# Two helices against a greasy, charge-rimmed groove

The target is a muconolactone isomerase domain-containing protein from Hyphomicrobiales; enzymes of this family are known from the bacterial breakdown of aromatic compounds. The site poses a mixed chemical problem. Its middle is greasy, lined with leucines, prolines and aromatic rings, while charged side chains and exposed backbone polar groups sit around it. A binder must fill the greasy part without stranding charges and still satisfy the polar rim.

Everything here is computed, not measured: the structures are predictions, and each change in binding reflects how a structure prediction model scored that variant's interface.

Target sequence: MKFLAIAKLQAPREQLAQYMPKEPAATLKLYVDGILEQFWFAENVGPVFLLSVESAEAARVALATLPLTAANLVVYDLLPLGPLVPLGKLIPAA

Starting binder sequence: SREAAIQRLLAKLRPALREQERALARLEKKMAELGDTSGVNMFTRDKTAGMVQALRAKIGELQ

A model of the two together, with the target as the first chain:
């Protein structure tokens, strides 16, 4: 499954500073491992991630490995992504 | 093989680095033009710059 994860900053920048040295390496690990498929930064919003995982719970577990998220300084809103239903017509019930 | 896996990883990391370098340049230019020191945009710049450095370091290790 694919999830779009949109970062929501929860604290002033100075509270994040102690975690910033480790945040990029943790993010890169998710990318190397294939969990983080694509990453962007949206102006006035912050990080936006495309996650390739089995479930919303797996997405939250993966994001919790990021130092800022583990410290509750950033929260990610998850948007599950799927095919555009009208173009895919009918998808059989699971 | 280990060598094939390294080359696949480099093929993934190099485009990601170029994209983050472009994104960082655009963000820094826009913040400078607008005089923007908002906490969200400063956080975004710091994280983007950190990703650029992490990608460069990882690519250097693998080459």
């Amino acid at each position: 499954m694919k999830f779009l994860a949109i970062a929501k900053l929860q604290a002033p920048r100075e509270q994040l500073a102690q975690y910033m040295p480790k945040e990029p390496a943790a993010t890169l690990k998710l990318y190397v491992d294939g969990i983080l498929e694509q990453f962007w930064f949206a102006e006035n919003v912050g990080p936006v991630f495309l996650l390739s995982v089995e479930s919303a719970e797996a997405a939250r577990v993966a994001l919790a490995t990021l130092p800022l998220t583990a410290a509750n300084l950033v929260v990610y809103d998850l948007l599950p992504l799927g095919p555009l239903v009208p173009l895919g017509k009918l998808i059989p019930a699971a | 093989s280990r060598e094939a896996a390294i080359q696949r990883l480099l093929a993934k990391l190099r485009p990601a680095l170029r994209e983050q370098e472009r994104a960082l340049a655009r963000l820094e230019k826009k913040m400078a033009e607008l005089g923007d020191t908002s906490g969200v945009n400063m956080f975004t710049r710091d994280k983007t710059a950190g990703m650029v450095q992490a990608l460069r370091a990882k690519i250097g290790e693998l080459q």

The starting binder, 63 residues long, meets the target with two helices. On helix 1, K12, L13 and A16 lie against the target's Y31, and K30 forms a salt bridge with its E43. On helix 2, F43 reaches into a pocket formed by the target's L9, L16, P47, L68 and V74. Nearby, D46 pairs with the target's R13 and K47 with its E23, while M51 covers P24, T27, L28 and F39. In each trial below, mutations were made to the best design so far, called the reference.

## Helix 2 beside P24, and the N44 rim

The first trial was G50A. G50 lies on helix 2, where it made only slight contact with the target's P24. Should G50A be adopted, the model predicted, the target would be held much more weakly, so the reference stayed as it was. A50 made light contact with the target's M20 and P24, and the binder's T44 lost its packing against G46. Perhaps even one added methyl group is too bulky here.

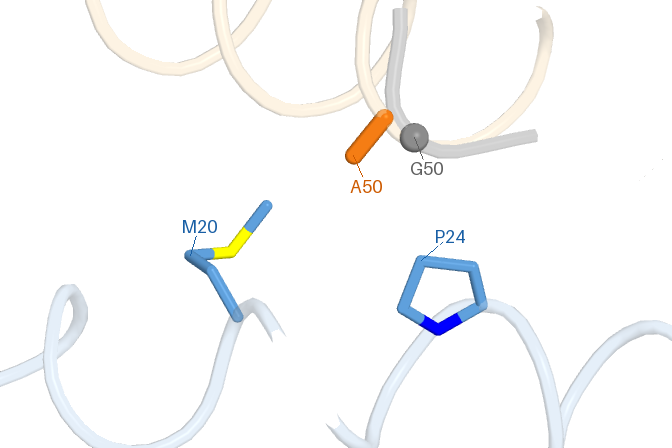
Close-up of G50A, with the old side chain in gray, the new one in orange and the target's M20 and P24 in blue. In every panel, a dashed line is a polar contact in that particular model; the discussion ignores those that don't recur across predictions.

The second trial combined Q20M, V40I and T44A. Q20, on helix 1, packed on the target's F39; on helix 2, V40 packed on N44 and V45, and T44 on F41 and G46. If the binder underwent all three, its complex with the target was predicted to form far less readily, and the reference was kept. M20 still covered F39, and I40 gained contact with the target's L9 and G46, but A44 no longer reached F41. That lost contact may have mattered, though the trial cannot separate the three mutations.

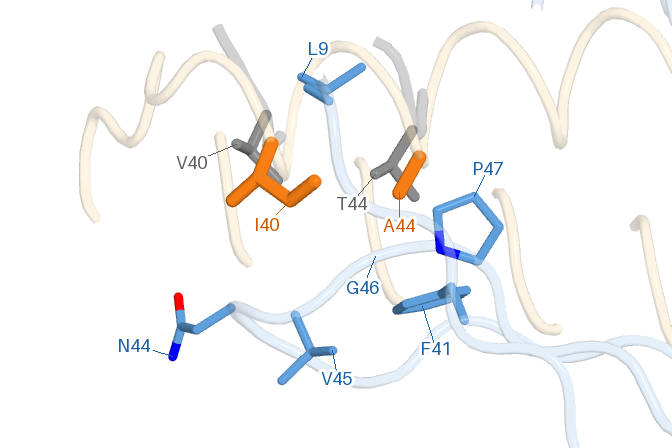
Close-up of V40I and T44A, with the target's L9, F41, N44, V45, G46 and P47.

The third trial was K12I. On helix 1, K12 packed on the target's Y31 while its side chain hydrogen-bonded to the Y31 backbone. The model suggested that K12I hinders recognition of the target, and the mutation was not carried forward. I12 kept the packing but, having no polar group, could not keep the hydrogen bond. That loss is a likely reason, even though the binder's Q20, A54 and L55 each gained a contact elsewhere.

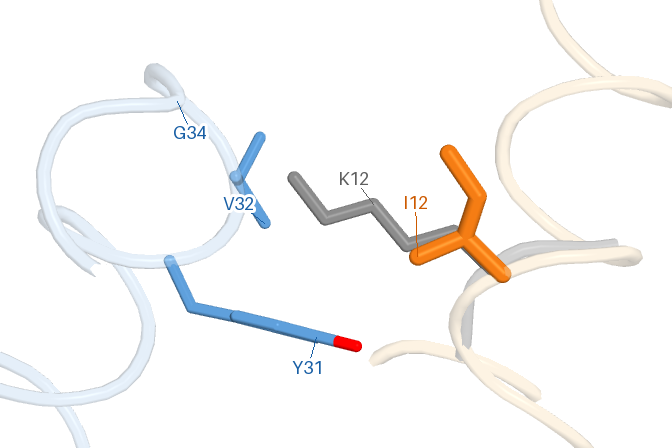
Close-up of K12I, with the target's Y31, V32 and G34.

The fourth trial was N41D, at the start of helix 2. The N41 side chain hydrogen-bonded to both the backbone and the side chain of the target's N44. Should N41D be adopted, the target was predicted to be held more tightly, and D41 entered the reference. Yet D41 made only marginal contact with N44, and the neighboring V40 lost its packing there. The contacts do not explain the predicted gain.

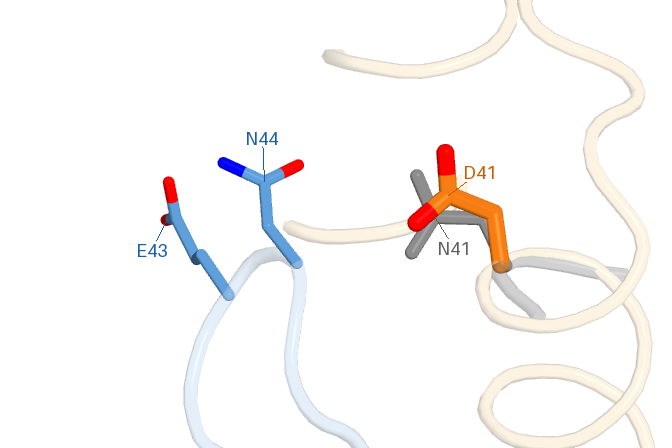
Close-up of N41D, with the target's E43 and N44.

## The F39 and F41 edge, and the F43 pocket

The fifth trial was Q20R. In the new reference, Q20 packed on the target's F39 and its side chain hydrogen-bonded to the F39 backbone. If the binder underwent Q20R, its complex was predicted to form far less readily, so Q20 stayed. R20 preserved both interactions, while the binder's K47 lost a hydrogen bond to T27. The local contacts give no clear reason; one possibility is the added positive charge, for which no acidic partner appeared.

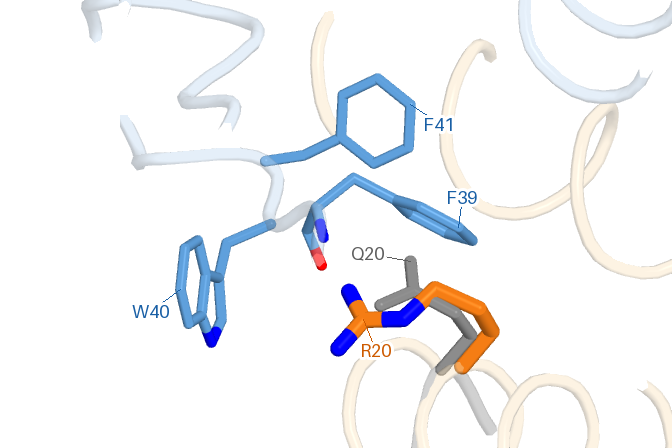
Close-up of Q20R, with the target's F39, W40 and F41.

The sixth trial was F43L, in the greasy pocket, where F43 packed on the target's L9, L16, P47, L68 and V74. The model suggested that F43L strongly hinders recognition of the target, and the reference was unchanged. L43 touched only L9 and L16. Leucine is smaller and lacks the ring, so it probably leaves part of the pocket unfilled.

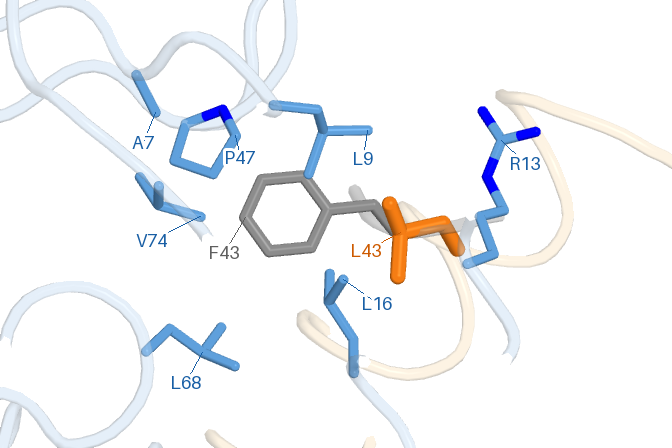
Close-up of F43L, with the target's A7, L9, R13, L16, P47, L68 and V74.

The seventh trial combined Q20R, V40T and F43Y. Q20 and F43 held the contacts just described, and V40 packed on the target's V45. Should the three be adopted together, the target was predicted to be held much more weakly, and none was kept. R20, T40 and Y43 all retained their predecessors' contacts. Because Q20R had fared as badly alone, it may account for much of the loss; V40T and F43Y cannot be judged from this trial.

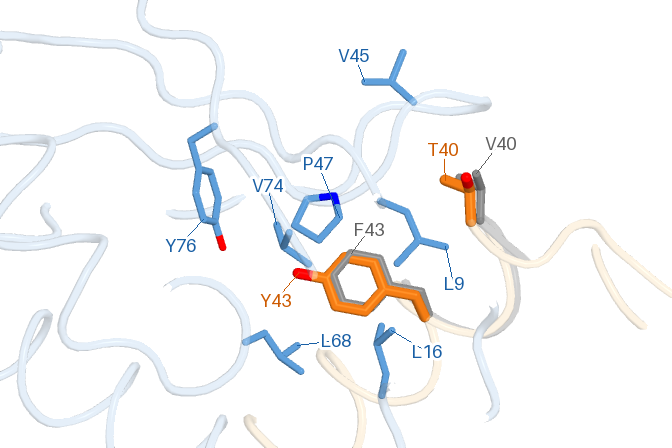
Close-up of F43Y and V40T, with the target's L9, L16, V45, P47, L68, V74 and Y76.

The eighth trial was L27F, toward the end of helix 1, where L27 packed on the target's F41. If the binder underwent L27F, its complex was predicted to form less readily, and L27 remained. F27 still packed on F41, so the contacts themselves do not explain the result. The bulkier ring may simply fit less comfortably.

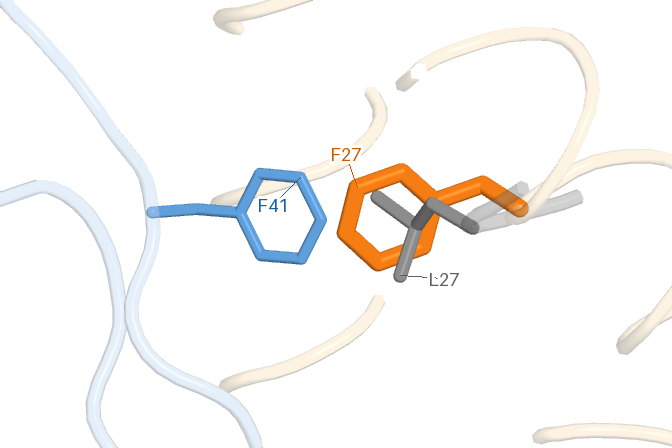
Close-up of L27F, with the target's F41.

The ninth trial combined A16I, E19L and L55E. On helix 1, A16 packed on the target's Y31 and E19 just grazed Q38; on helix 2, L55 packed on L28. The model suggested that the trio strongly hinders recognition of the target, and the reference stood. It could not place the altered residues reliably, so their new contacts cannot be read. E55 would bring a negative charge to greasy L28, a plausible problem, but no single mutation can be blamed.

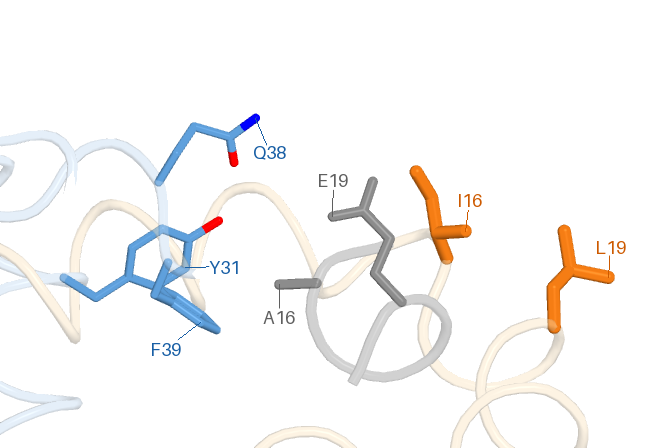
Close-up of A16I and E19L, laid onto the earlier design's pose, with the target's Y31, Q38 and F39.

The tenth trial was L27V, again at the residue packed on the target's F41. Should L27V be adopted, the target was predicted to be held more weakly, so L27 was retained. V27 made no lasting contact with the target, and the binder's T44 and K47 also lost interactions. The shorter valine probably falls short of F41.

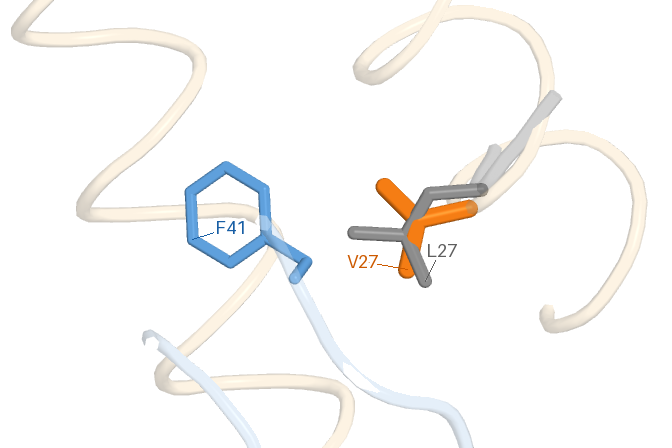
Close-up of L27V, with the target's F41.

## Position 47, and the N44 rim again

The eleventh trial was K47Y, in the middle of helix 2. K47 formed a salt bridge with the target's E23, hydrogen-bonded to T27, and packed on P47 and F49. If the binder underwent K47Y, its complex was predicted to form more readily, and Y47 joined the reference. Y47 gave up the salt bridge but kept the hydrogen bond to T27, and it packed on the target's M20, E23, P24, T27 and P47. Its broad aromatic surface plausibly outweighed the lost charge pairing, even though the binder's A23 and L27 lost contact with F41.

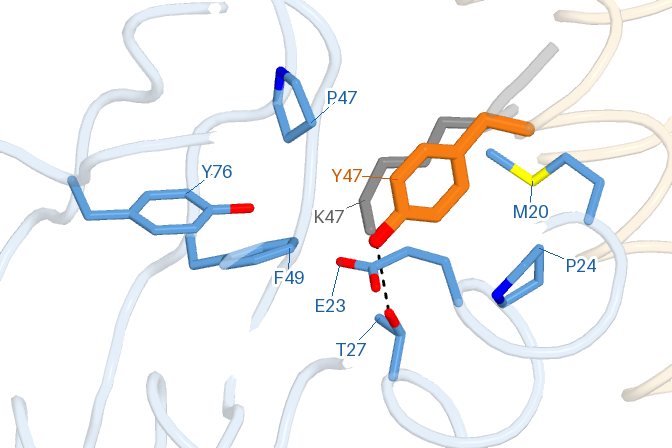
Close-up of K47Y, with the target's M20, E23, P24, T27, P47, F49 and Y76.

The twelfth trial combined G35N, D41N and T44I. G35, in the loop between the helices, and D41 had no lasting contact with the target; T44 packed on F41. D41N restored the starting residue. The model suggested that the combination enhances recognition of the target, and all three entered the reference. N35 still touched nothing on the target, but N41 regained its hydrogen bonds to N44, and I44 packed on F41, E43 and G46. The larger greasy side chain at 44 may have helped, but the gain belongs to the set.

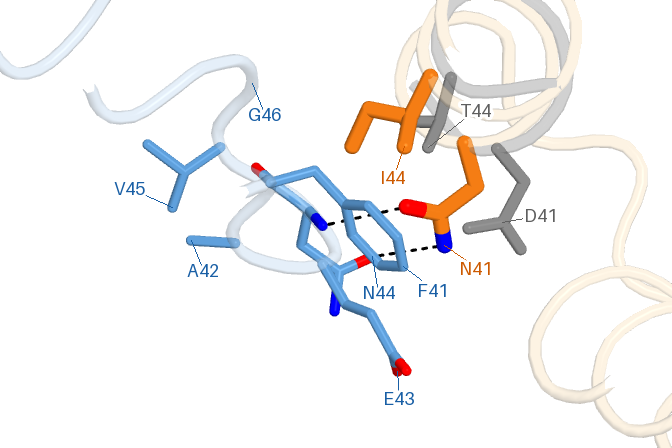
Close-up of T44I and D41N, with the target's F41, A42, E43, N44, V45 and G46.

## The Y31 ridge, the R13 corner and the pocket between

The thirteenth trial was K12F. K12 still packed on the target's Y31 and hydrogen-bonded to its backbone. Should K12F be adopted, the target was predicted to be held much more weakly, so K12 stayed. F12 packed on Y31 but, like I12 earlier, could not make the hydrogen bond, which again is the likely cost.

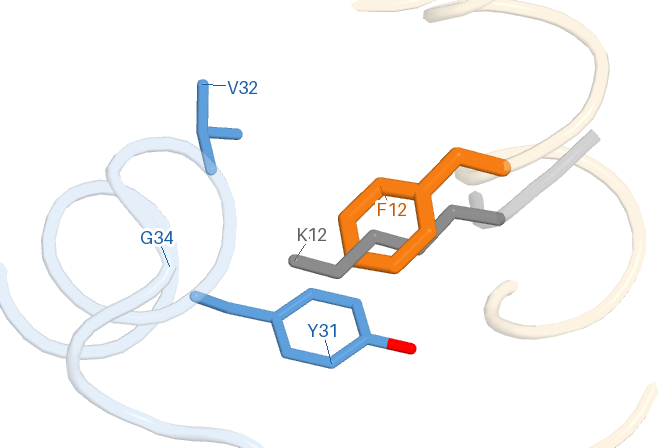
Close-up of K12F, with the target's Y31, V32 and G34.

The fourteenth trial was L55F, near the end of helix 2, where L55 packed on the target's L28. If the binder underwent L55F, its complex was predicted to form about as readily, and the reference kept L55. F55 added contacts with Y31 and F39 to the one with L28. Why this wider coverage brought no predicted benefit is not evident from the contacts.

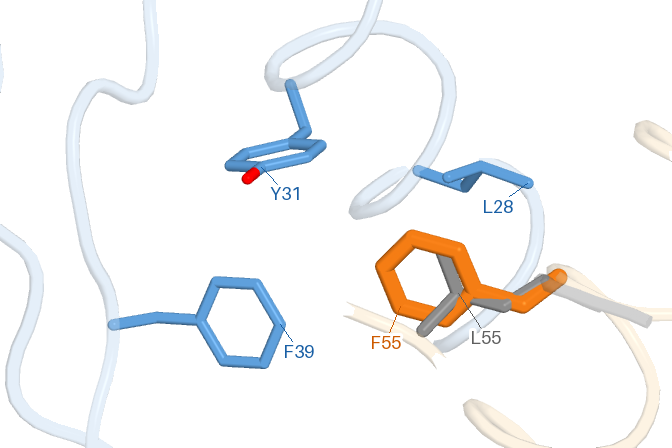
Close-up of L55F, with the target's L28, Y31 and F39.

The fifteenth trial returned to F43L, now alongside Y47 and I44. F43 packed on the target's L9, L16, M20, P47 and L68. The model suggested that F43L strongly hinders recognition of the target, as it had before, and F43 remained. L43 reached only L16 and M20, and the binder's V40 and K30 lost contacts as well. Poorer filling of the pocket is again the simplest reading.

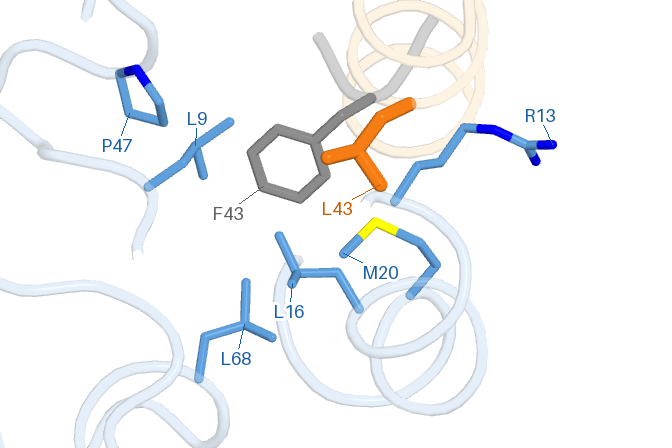
Close-up of F43L in the later reference, with the target's L9, R13, L16, M20, P47 and L68.

The sixteenth trial was D46E, on helix 2, where D46 formed a salt bridge with the target's R13. Should D46E be adopted, the target was predicted to be held about equally tightly, so D46 was left in place. E46 kept the salt bridge, as its identical charge would allow.

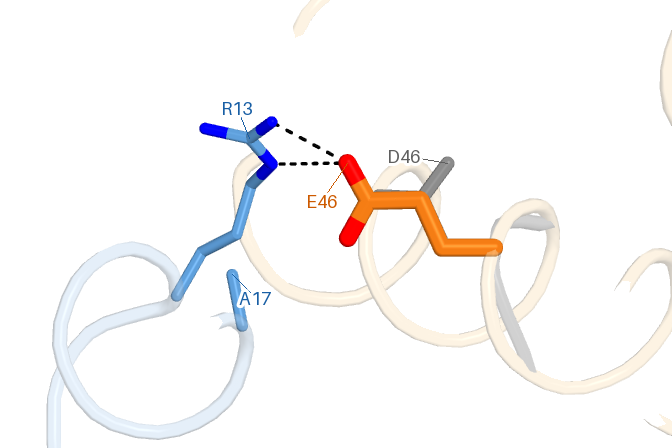
Close-up of D46E, with the target's R13 and A17.

The seventeenth trial was L13R, on helix 1, where L13 packed on the target's Y31. If the binder underwent L13R, its complex was predicted to form far less readily, and the reference stood. The model could not settle on a position for R13 of the binder. A charged side chain probably suits this greasy contact poorly.

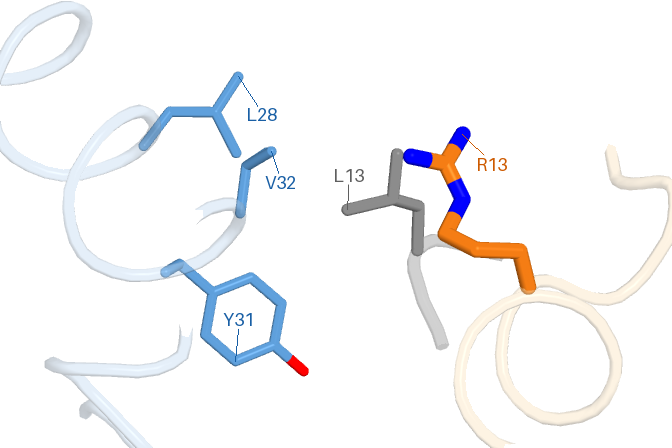
Close-up of L13R, laid onto the earlier design's pose, with the target's L28, Y31 and V32.

The eighteenth trial combined A11V, M42I and D46E. A11, on helix 1, had no lasting contact with the target; on helix 2, M42 packed on the target's R13 and D46 paired with it. The model suggested that the set does not noticeably affect recognition of the target, and none was carried forward. V11 remained without contact, I42 still packed on R13, and E46 kept the salt bridge. Essentially the same interactions survived, which fits the unchanged prediction.

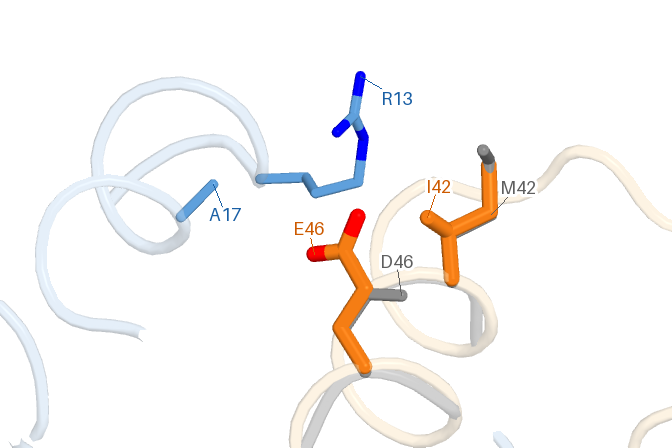
Close-up of D46E and M42I, with the target's R13 and A17.

The nineteenth trial was F43M, with F43 still packed on the target's L9, L16, M20, P47 and L68. Should F43M be adopted, the target was predicted to be held much more weakly, and F43 was kept. M43 packed on L9, R13 and L16 but lost M20, P47 and L68. Methionine is greasy but has no ring, and it apparently could not cover the same surface.

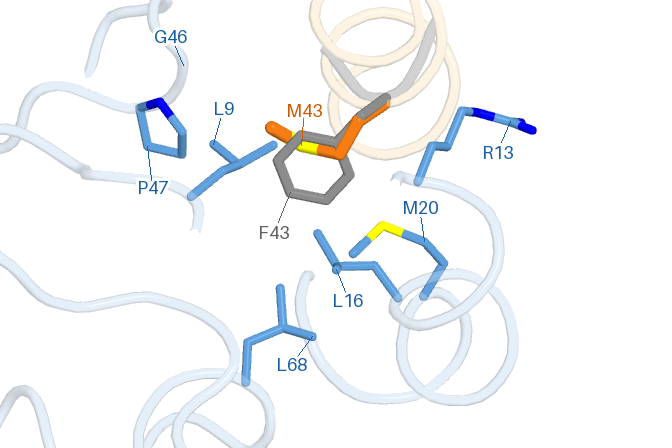
Close-up of F43M, with the target's L9, R13, L16, M20, G46, P47 and L68.

## What this target wants from a binder

The best design overall was the reference set in the twelfth trial. It differs from the start by G35N, T44I and K47Y, and is predicted to bind far better.

Best binder sequence: SREAAIQRLLAKLRPALREQERALARLEKKMAELNDTSGVNMFIRDYTAGMVQALRAKIGELQ

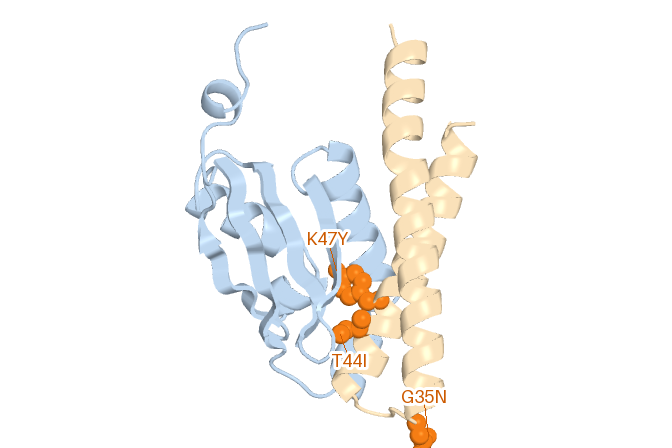
The whole final complex, with the target in pale blue, the binder in pale orange and the side chains that differ from the start as orange spheres.

The predictions favor a greasy core with selective polar contacts around it. Position 43 carries the pocket and calls for phenylalanine: leucine, tried twice, and methionine were both predicted to be far worse, while tyrosine was tested only beside other mutations. Position 47 favors tyrosine, which spreads over the surface around M20 and P24 and still hydrogen-bonds to T27. Isoleucine at 44 looks promising against F41 and G46, but its share of the gain was never isolated.

Against Y31, position 12 needs a side chain that can both pack and hydrogen-bond to the backbone, as lysine does; greasy replacements lost the bond and were predicted to bind less well. Position 13 should stay greasy rather than become arginine. Position 46 needs a negative charge facing R13, and aspartate and glutamate appear interchangeable. At position 55, leucine and phenylalanine were predicted to perform alike.

Some positions leave little room for change. Arginine at 20 is best avoided, as is even a methyl group at 50. At 27, both valine and phenylalanine were predicted to be worse than leucine, though only before tyrosine arrived at 47. Position 41 remains open: aspartate was favored alone early on, yet asparagine returned as part of a favorable set. The contribution of N35, which touches nothing on the target, is unknown.